# Antibody contacts with ribosomal protein uL22

The target is the bacterial large ribosomal subunit protein uL22: MKAIANNIRISDKKLNVIAKIVRGMEAKKALDILRFMPNKGGFLMHKVLASAVANAIHNDMQELAGLTIGSVSVTKGIVYKRGNPISRGRSHPILKRTSNVTLELRVK

The starting antibody Fv, with each chain numbered sequentially, is: VH: QVQLVQSGAEVRKPGASVKVSCKASGDTLKKSTISWVRQAPGQGLEWMGSIRPQRGLTAYAQKFQGRVTITADESTSTAYMELSSLRSEDTAIYYCARLSLSLDTFDSWGKGTLVTVSS VL: DIQMTQSPSTLSASIGDRVTITCRASEGIYMFFAWYQQKPGKAPKLLIYKASNLHSGAPSRFSGSGSGTDFTLTISSLQPDDFATYYCQQNLTLSATFGGGTKLEIK

Backbone model:
Amino acid sequence: MKAIANNIRISDKKLNVIAKIVRGMEAKKALDILRFMPNKGGFLMHKVLASAVANAIHNDMQELAGLTIGSVSVTKGIVYKRGNPISRGRSHPILKRTSNVTLELRVK
Amino acid sequence: QVQLVQSGAEVRKPGASVKVSCKASGDTLKKSTISWVRQAPGQGLEWMGSIRPQRGLTAYAQKFQGRVTITADESTSTAYMELSSLRSEDTAIYYCARLSLSLDTFDSWGKGTLVTVSS
Amino acid sequence: DIQMTQSPSTLSASIGDRVTITCRASEGIYMFFAWYQQKPGKAPKLLIYKASNLHSGAPSRFSGSGSGTDFTLTISSLQPDDFATYYCQQNLTLSATFGGGTKLEIK
């Protein structure tokens, strides 16, 4: 009962803050909390959690009320590097960080 | 592209049973949940039950519990729905559908099997 | 059980019209929601999944919006191929529940 999202456009540091909040939480409570979080990390984690919940319900024949978040693993994803070729002799790399997240649900 | 090929139309008398088949292309049956949804004439869609063959899991709508049996034969890539103690209100088109994990809903449907229950 | 109330049940419209169909869930279902199109004698066809995502086989004139309890299907400029019955569906529970349908007819 899990969902994986790779190379989502948020830093692993920011996403790990959200992961700590929801780790071990009842899935329904986490859905409610994440839905109303006013930041990008909350929105992205909400989508990952929703996918894990859908998998648990429809492929493992579970009910939302019986689910808890067992683990949330956040690792660094691909870093996109972009130089500015117009500034000859100076390159200002723009780093666009991504993260990989794996969220696993458990039956209470 | 997933293909779901259903068995042909059936006619039954009240009190009899009917068994409808749904053959899935490739390894769909091994990797997916197959659901059965019926539609009575002029009516909407009604979920009956689902099977996840790889996990040995089935679930049934409460309305059909005790009358419906959903099975699968992985060697023939075929799911089955059997409805017993038929009544005239069971006259409907019976669809099988595949649940897509990435879309979280039914992305592929069989063409339907008409079951007519009449005296 | 989660009940899905669809409105209107029948809608008459002309080619080129902007059409809006609504669906309300009896309790919050987040984005666990889909729209289907069904033509007479055919199986349902997925249009919108996760409330707002256009399925790859659906024309771009279709869009979905909403979350929680209130959901909307919009057709920006109605085409002849769009006259059909439309069903909403919740999938927050294993017993997927469909709305009663909206039949879209030629005016």

All structures and changes in binding described here are computed, not measured.

## The loops around target H58 and N59

The first mutant carries heavy-chain T33Y, and its predicted outcome for engagement of the target is a large loss. In the starting design, this CDR-H1 threonine hydrogen-bonds to target N59 and the backbone of H58. With tyrosine, the antibody cannot be placed reliably on the target. The ring is probably too bulky for a site so close to the target's backbone.

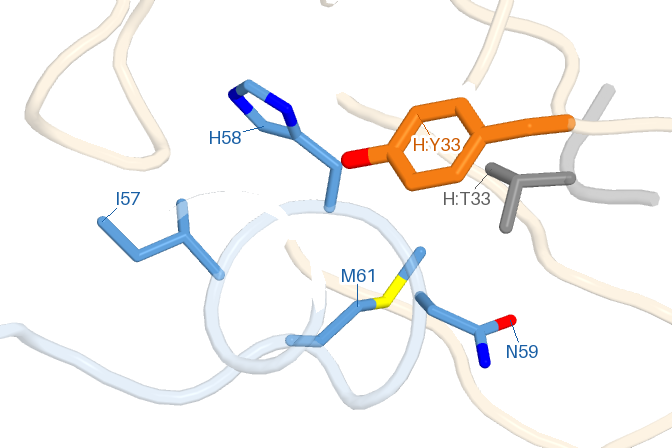
Heavy-chain T33Y beside target H58 and N59, with the old side chain gray, the new one orange and target residues blue. Dashes in these pictures mark polar contacts in a single prediction; the text goes by what most predictions agree on, which may be fewer bonds.

With heavy-chain R52Y, the binder is predicted to hold the target less firmly. Arginine and tyrosine both rest against target N59 from CDR-H2, but the mutant loses the contact between heavy-chain L101 and N59. A rigid ring may fit this shared space less well than a flexible side chain.

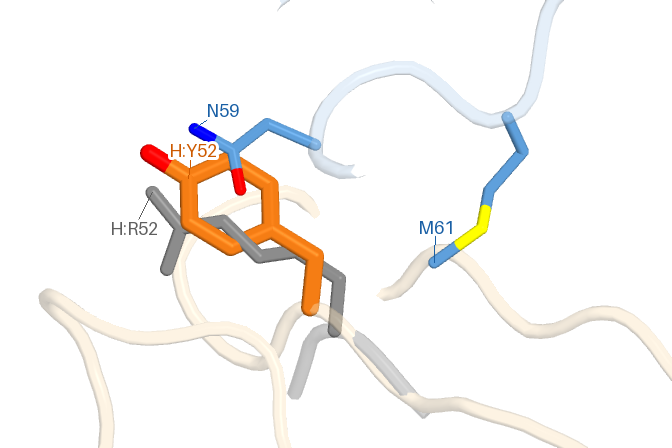
Heavy-chain R52Y with target N59 and M61.

Once heavy-chain P53V + light-chain T93S are introduced, the antibody becomes a weaker binder in the model. Neither proline nor valine at 53 makes steady contact with the target. Light-chain T93 only grazes target I57 and H58, and serine does the same while also brushing E63. These contacts do not explain the loss, and either substitution could be responsible.

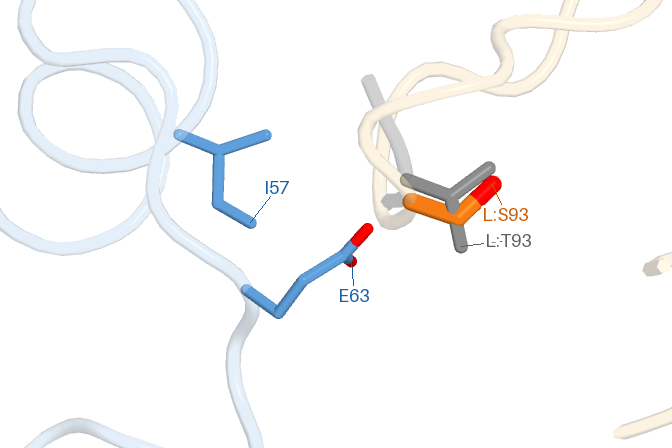
Light-chain T93S with target I57 and E63.

## The light chain and target L31, D32 and R35

The computed outcome of light-chain Y30R + L92P is a large loss. In the starting design, Y30 of CDR-L1 lies against target L31, D32 and R35 and hydrogen-bonds to D32, while L92 of CDR-L3 meets target L64. The mutant has no dependable bound arrangement. Arginine brings a positive charge near target R35, and proline constrains its loop, but their effects cannot be separated.

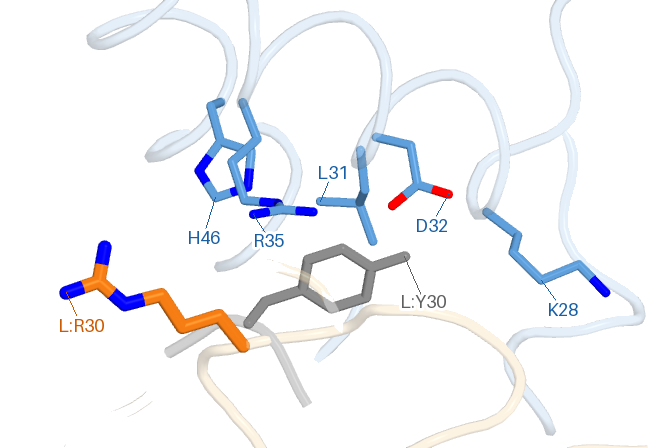
Light-chain Y30R with target K28, L31, D32 and R35.

With light-chain Y30L alone, the binder is expected to hold the target far less firmly. Again the model settles on no clear placement, so changing this tyrosine is enough to disrupt the predicted complex. Leucine remains hydrophobic but offers neither a flat ring for the surface around target L31 and R35 nor a hydroxyl for D32. Either feature, or both, may matter.

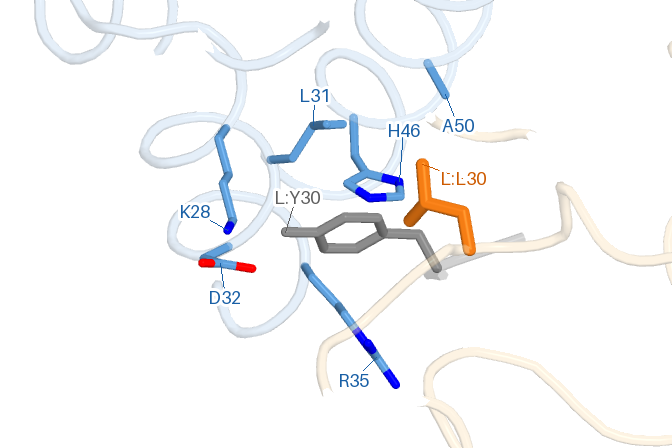
Light-chain Y30L with target L31, D32 and R35.

## The heavy chain along target H58 to M61

Once heavy-chain R52Q is introduced, the antibody becomes a much weaker predicted binder. The arginine sits against target N59, whereas the glutamine hydrogen-bonds to the backbone of target P38 in a different binding arrangement. A new hydrogen bond thus need not signal progress. Taken with R52Y, this suggests that position 52 benefits from a long, positively charged side chain.

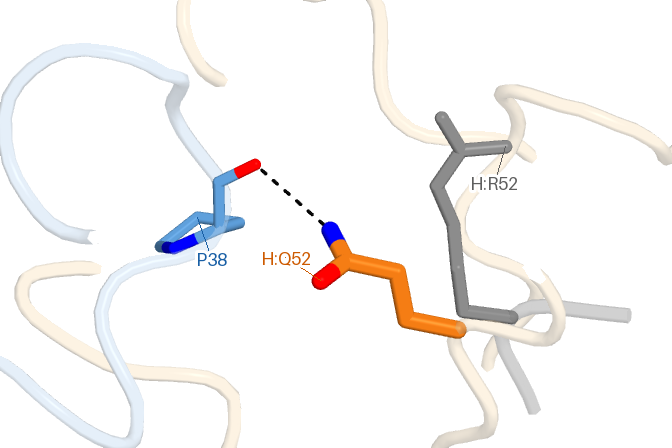
Heavy-chain R52Q near target P38, with the old binder laid onto the new pose.

For heavy-chain L57Q + L101F, the modelled outcome is a large loss. In the current lead, still the starting design, L57 lies against target D60 and M61, and L101 against target N59. The mutant cannot be positioned with any certainty. Glutamine may be a poor partner for the nonpolar methionine, or phenylalanine may crowd N59.

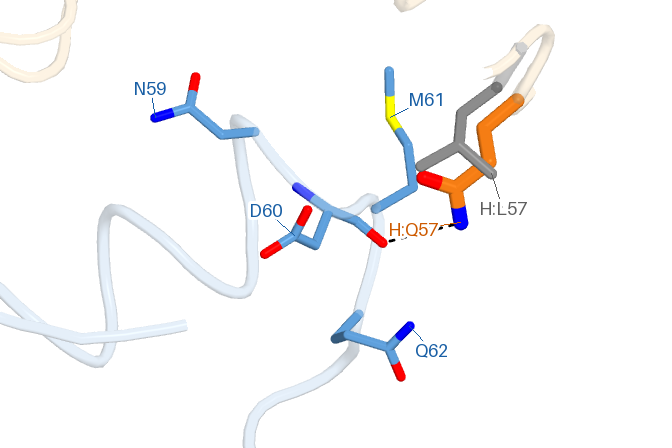
Heavy-chain L57Q with target N59, D60 and M61.

With heavy-chain L99F, the binder is predicted to hold the target more firmly. Both leucine and phenylalanine at this CDR-H3 position contact target H58, and heavy-chain L101 now also reaches target N55. An aromatic ring plausibly gives the histidine a broader, flatter partner and may adjust how the loop sits. This mutant becomes the current lead, and F99 is carried forward.

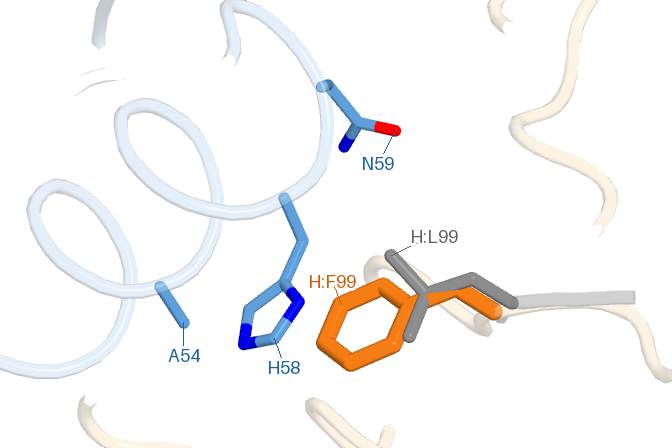
Heavy-chain L99F with target A54, H58 and N59.

Once heavy-chain R55F + L57Q are introduced, the antibody is computed to be a much weaker binder, and no reliable complex emerges. Phenylalanine cannot replace the salt bridge from R55 to target D60, and glutamine puts a polar group where L57 covers target D60 and M61. Both mutants containing L57Q fare badly, which casts suspicion on it, but each carries another substitution that could be the cause.

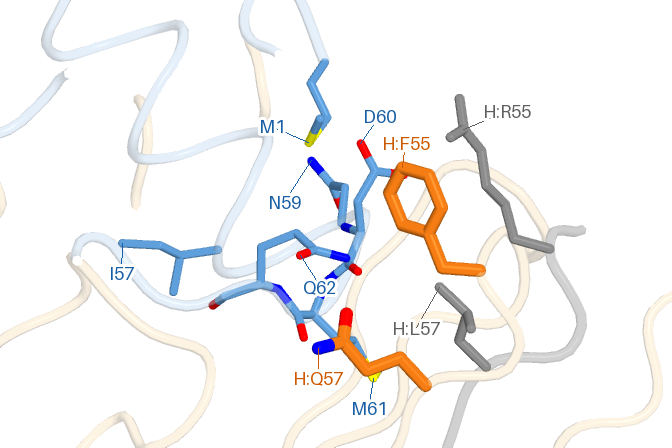
Heavy-chain R55F + L57Q near target D60 and M61, with the mutant laid onto the earlier design's pose.

## The CDR3 loops and their neighbours

The predicted outcome of light-chain L94N is a large loss. Leucine nestles against target I57 and M61. Asparagine keeps those contacts and adds a hydrogen bond to the backbone of target Q62. The likely problem is chemical: burying an amide against hydrophobic side chains means stripping away its water, a cost the new bond may not repay.

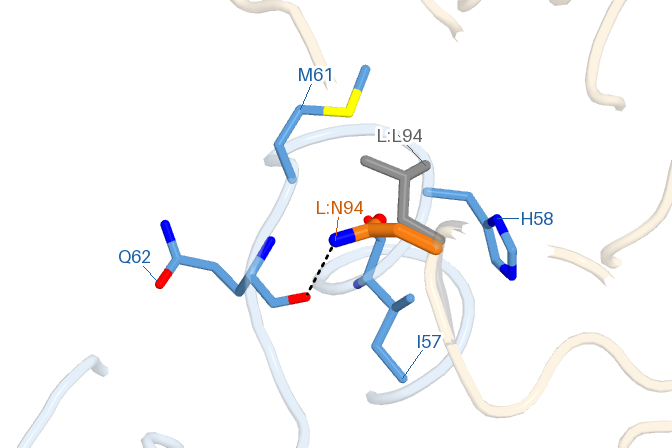
Light-chain L94N with target I57, M61 and Q62.

With heavy-chain F99L + L101V, the modelled binder holds the target far less firmly. The restored L99 still meets target H58, and light-chain N91 gains contact with that histidine. However, where L101 reaches target N55 and N59, the shorter valine only skims N59. Undoing the earlier gain at 99 probably accounts for part of the loss, and reduced reach at 101 may add to it.

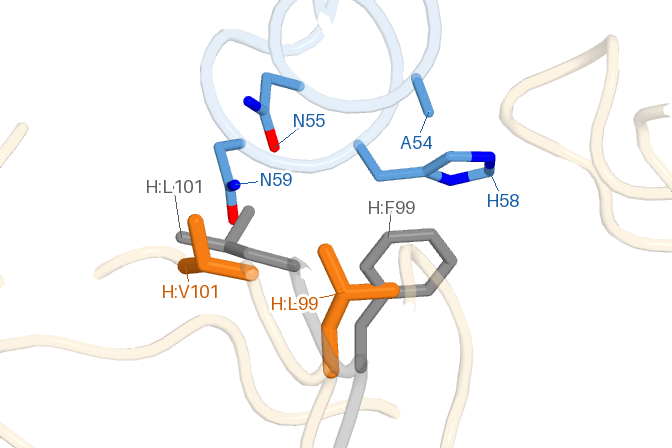
Heavy-chain F99L + L101V with target N55, H58 and N59.

Once heavy-chain F99Y + light-chain Y30F are introduced, the antibody is expected to be a much weaker binder. One ring gains a hydroxyl and the other loses one. Heavy-chain Y99 stays against target H58. Light-chain F30 keeps target L31 and D32, but loses the hydrogen bond to D32 and the contact with R35. This points toward the missing hydroxyl, consistent with Y30L, although a penalty from Y99 cannot be excluded.

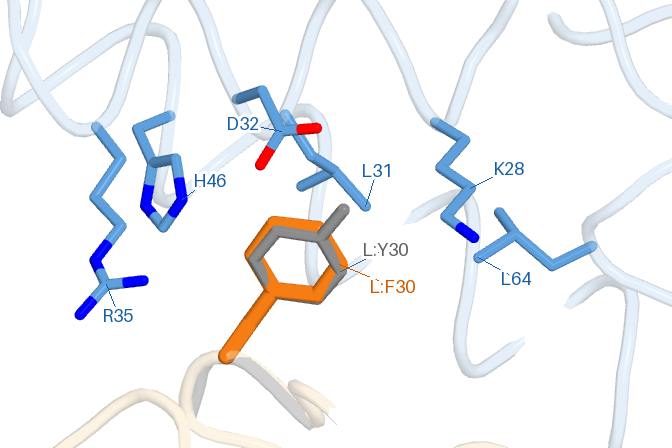
Light-chain Y30F with target L31, D32 and R35.

## CDR-H2 and the surface at target N59 and M61

For heavy-chain S50T, the computed outcome is a loss. Serine hardly reaches target M61, while threonine makes fuller contact with it. Meanwhile, heavy-chain T33 loses its hydrogen bond to the backbone of target H58. The added methyl group may nudge the neighbouring residues out of their preferred fit, so more contact at one position need not help overall.

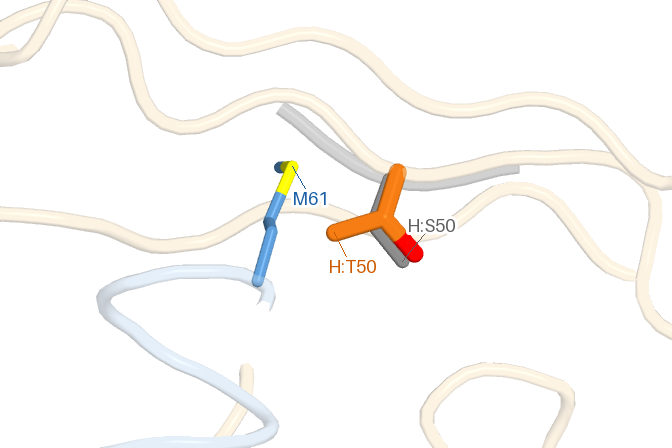
Heavy-chain S50T with target M61.

With heavy-chain T33P + R52K, the binder is predicted to hold the target more firmly. Proline gives up the threonine's hydrogen bonds and only brushes target H58 and N59. R52 makes just glancing contact with target N59 and M61 in the L99F design, whereas lysine lies against N59 and hydrogen-bonds to it.

Lysine may take over the polar role while keeping the positive charge, but neither substitution is tested alone. The hydrogen bonds of T33 are dispensable in this setting, which supports bulk as the trouble with T33Y. Both substitutions join F99 in the current lead.

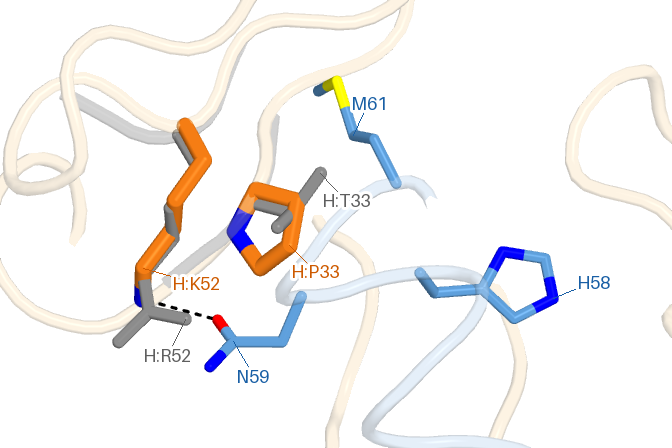
Heavy-chain T33P + R52K with target H58, N59 and M61.

Once heavy-chain I51L + L101D are introduced, the antibody becomes neither a tighter nor a weaker binder in the prediction. Either residue at 51 makes only marginal contact with target M61. Aspartate at 101 trades leucine's close fit against target N59 for a hydrogen bond to it. Heavy-chain P33 moves into contact with N59, while K52 no longer lies snugly against it. These exchanges seem to balance, and the current lead is unchanged.

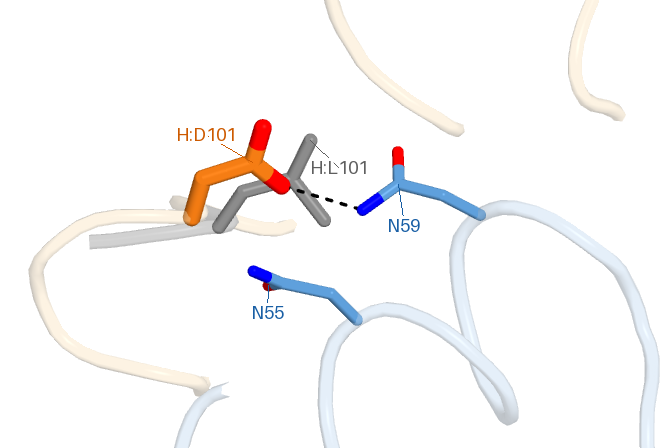
Heavy-chain L101D with target N55 and N59.

## The interface as a whole

The best design carries heavy-chain T33P + R52K + L99F and the original light chain. It has a confidently modelled interface and is predicted to bind far better than the starting design.

Its sequence is: VH: QVQLVQSGAEVRKPGASVKVSCKASGDTLKKSPISWVRQAPGQGLEWMGSIKPQRGLTAYAQKFQGRVTITADESTSTAYMELSSLRSEDTAIYYCARFSLSLDTFDSWGKGTLVTVSS VL: DIQMTQSPSTLSASIGDRVTITCRASEGIYMFFAWYQQKPGKAPKLLIYKASNLHSGAPSRFSGSGSGTDFTLTISSLQPDDFATYYCQQNLTLSATFGGGTKLEIK

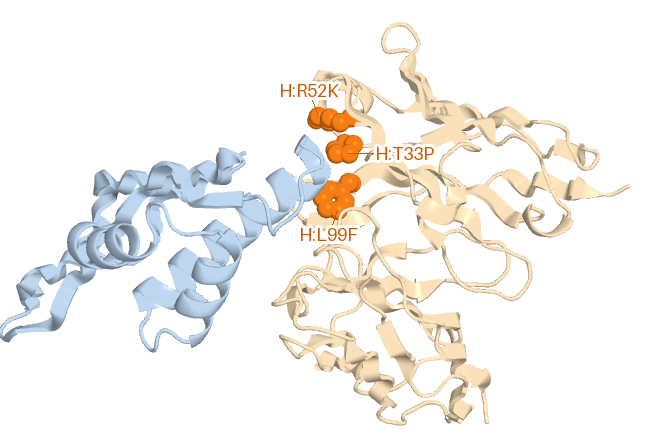
The final complex, with the target pale blue, the binder pale orange and the side chains that differ from the start as orange spheres.

Against target H58 to M61, the predictions favor phenylalanine at heavy-chain 99 for H58, and lysine at 52 for N59, paired with a compact proline at 33. Heavy-chain 101 can meet N59 with leucine or, at least alongside I51L, with aspartate. Heavy-chain R55 supplies the charge for target D60 and L57 the nonpolar cover for M61, so both are worth keeping, although neither is changed alone.

On the light chain, the predictions favor tyrosine at 30, whose ring lies against target L31, D32 and R35 and which hydrogen-bonds to K28 and D32 in the final model. They also favor a hydrophobic leucine at 94, now against target H58 and M61. Light-chain M31 and F32 and heavy-chain D104 cover the target helix from H46 to A54, and light-chain N91 bonds through its backbone to H58, but no alternatives are tested at these positions.

The predictions argue against a bulky ring at heavy-chain 33, extra bulk at 50, and uncharged replacements at 52. They also discourage giving up light-chain Y30 or making light-chain 94 polar, even when doing so gains a hydrogen bond.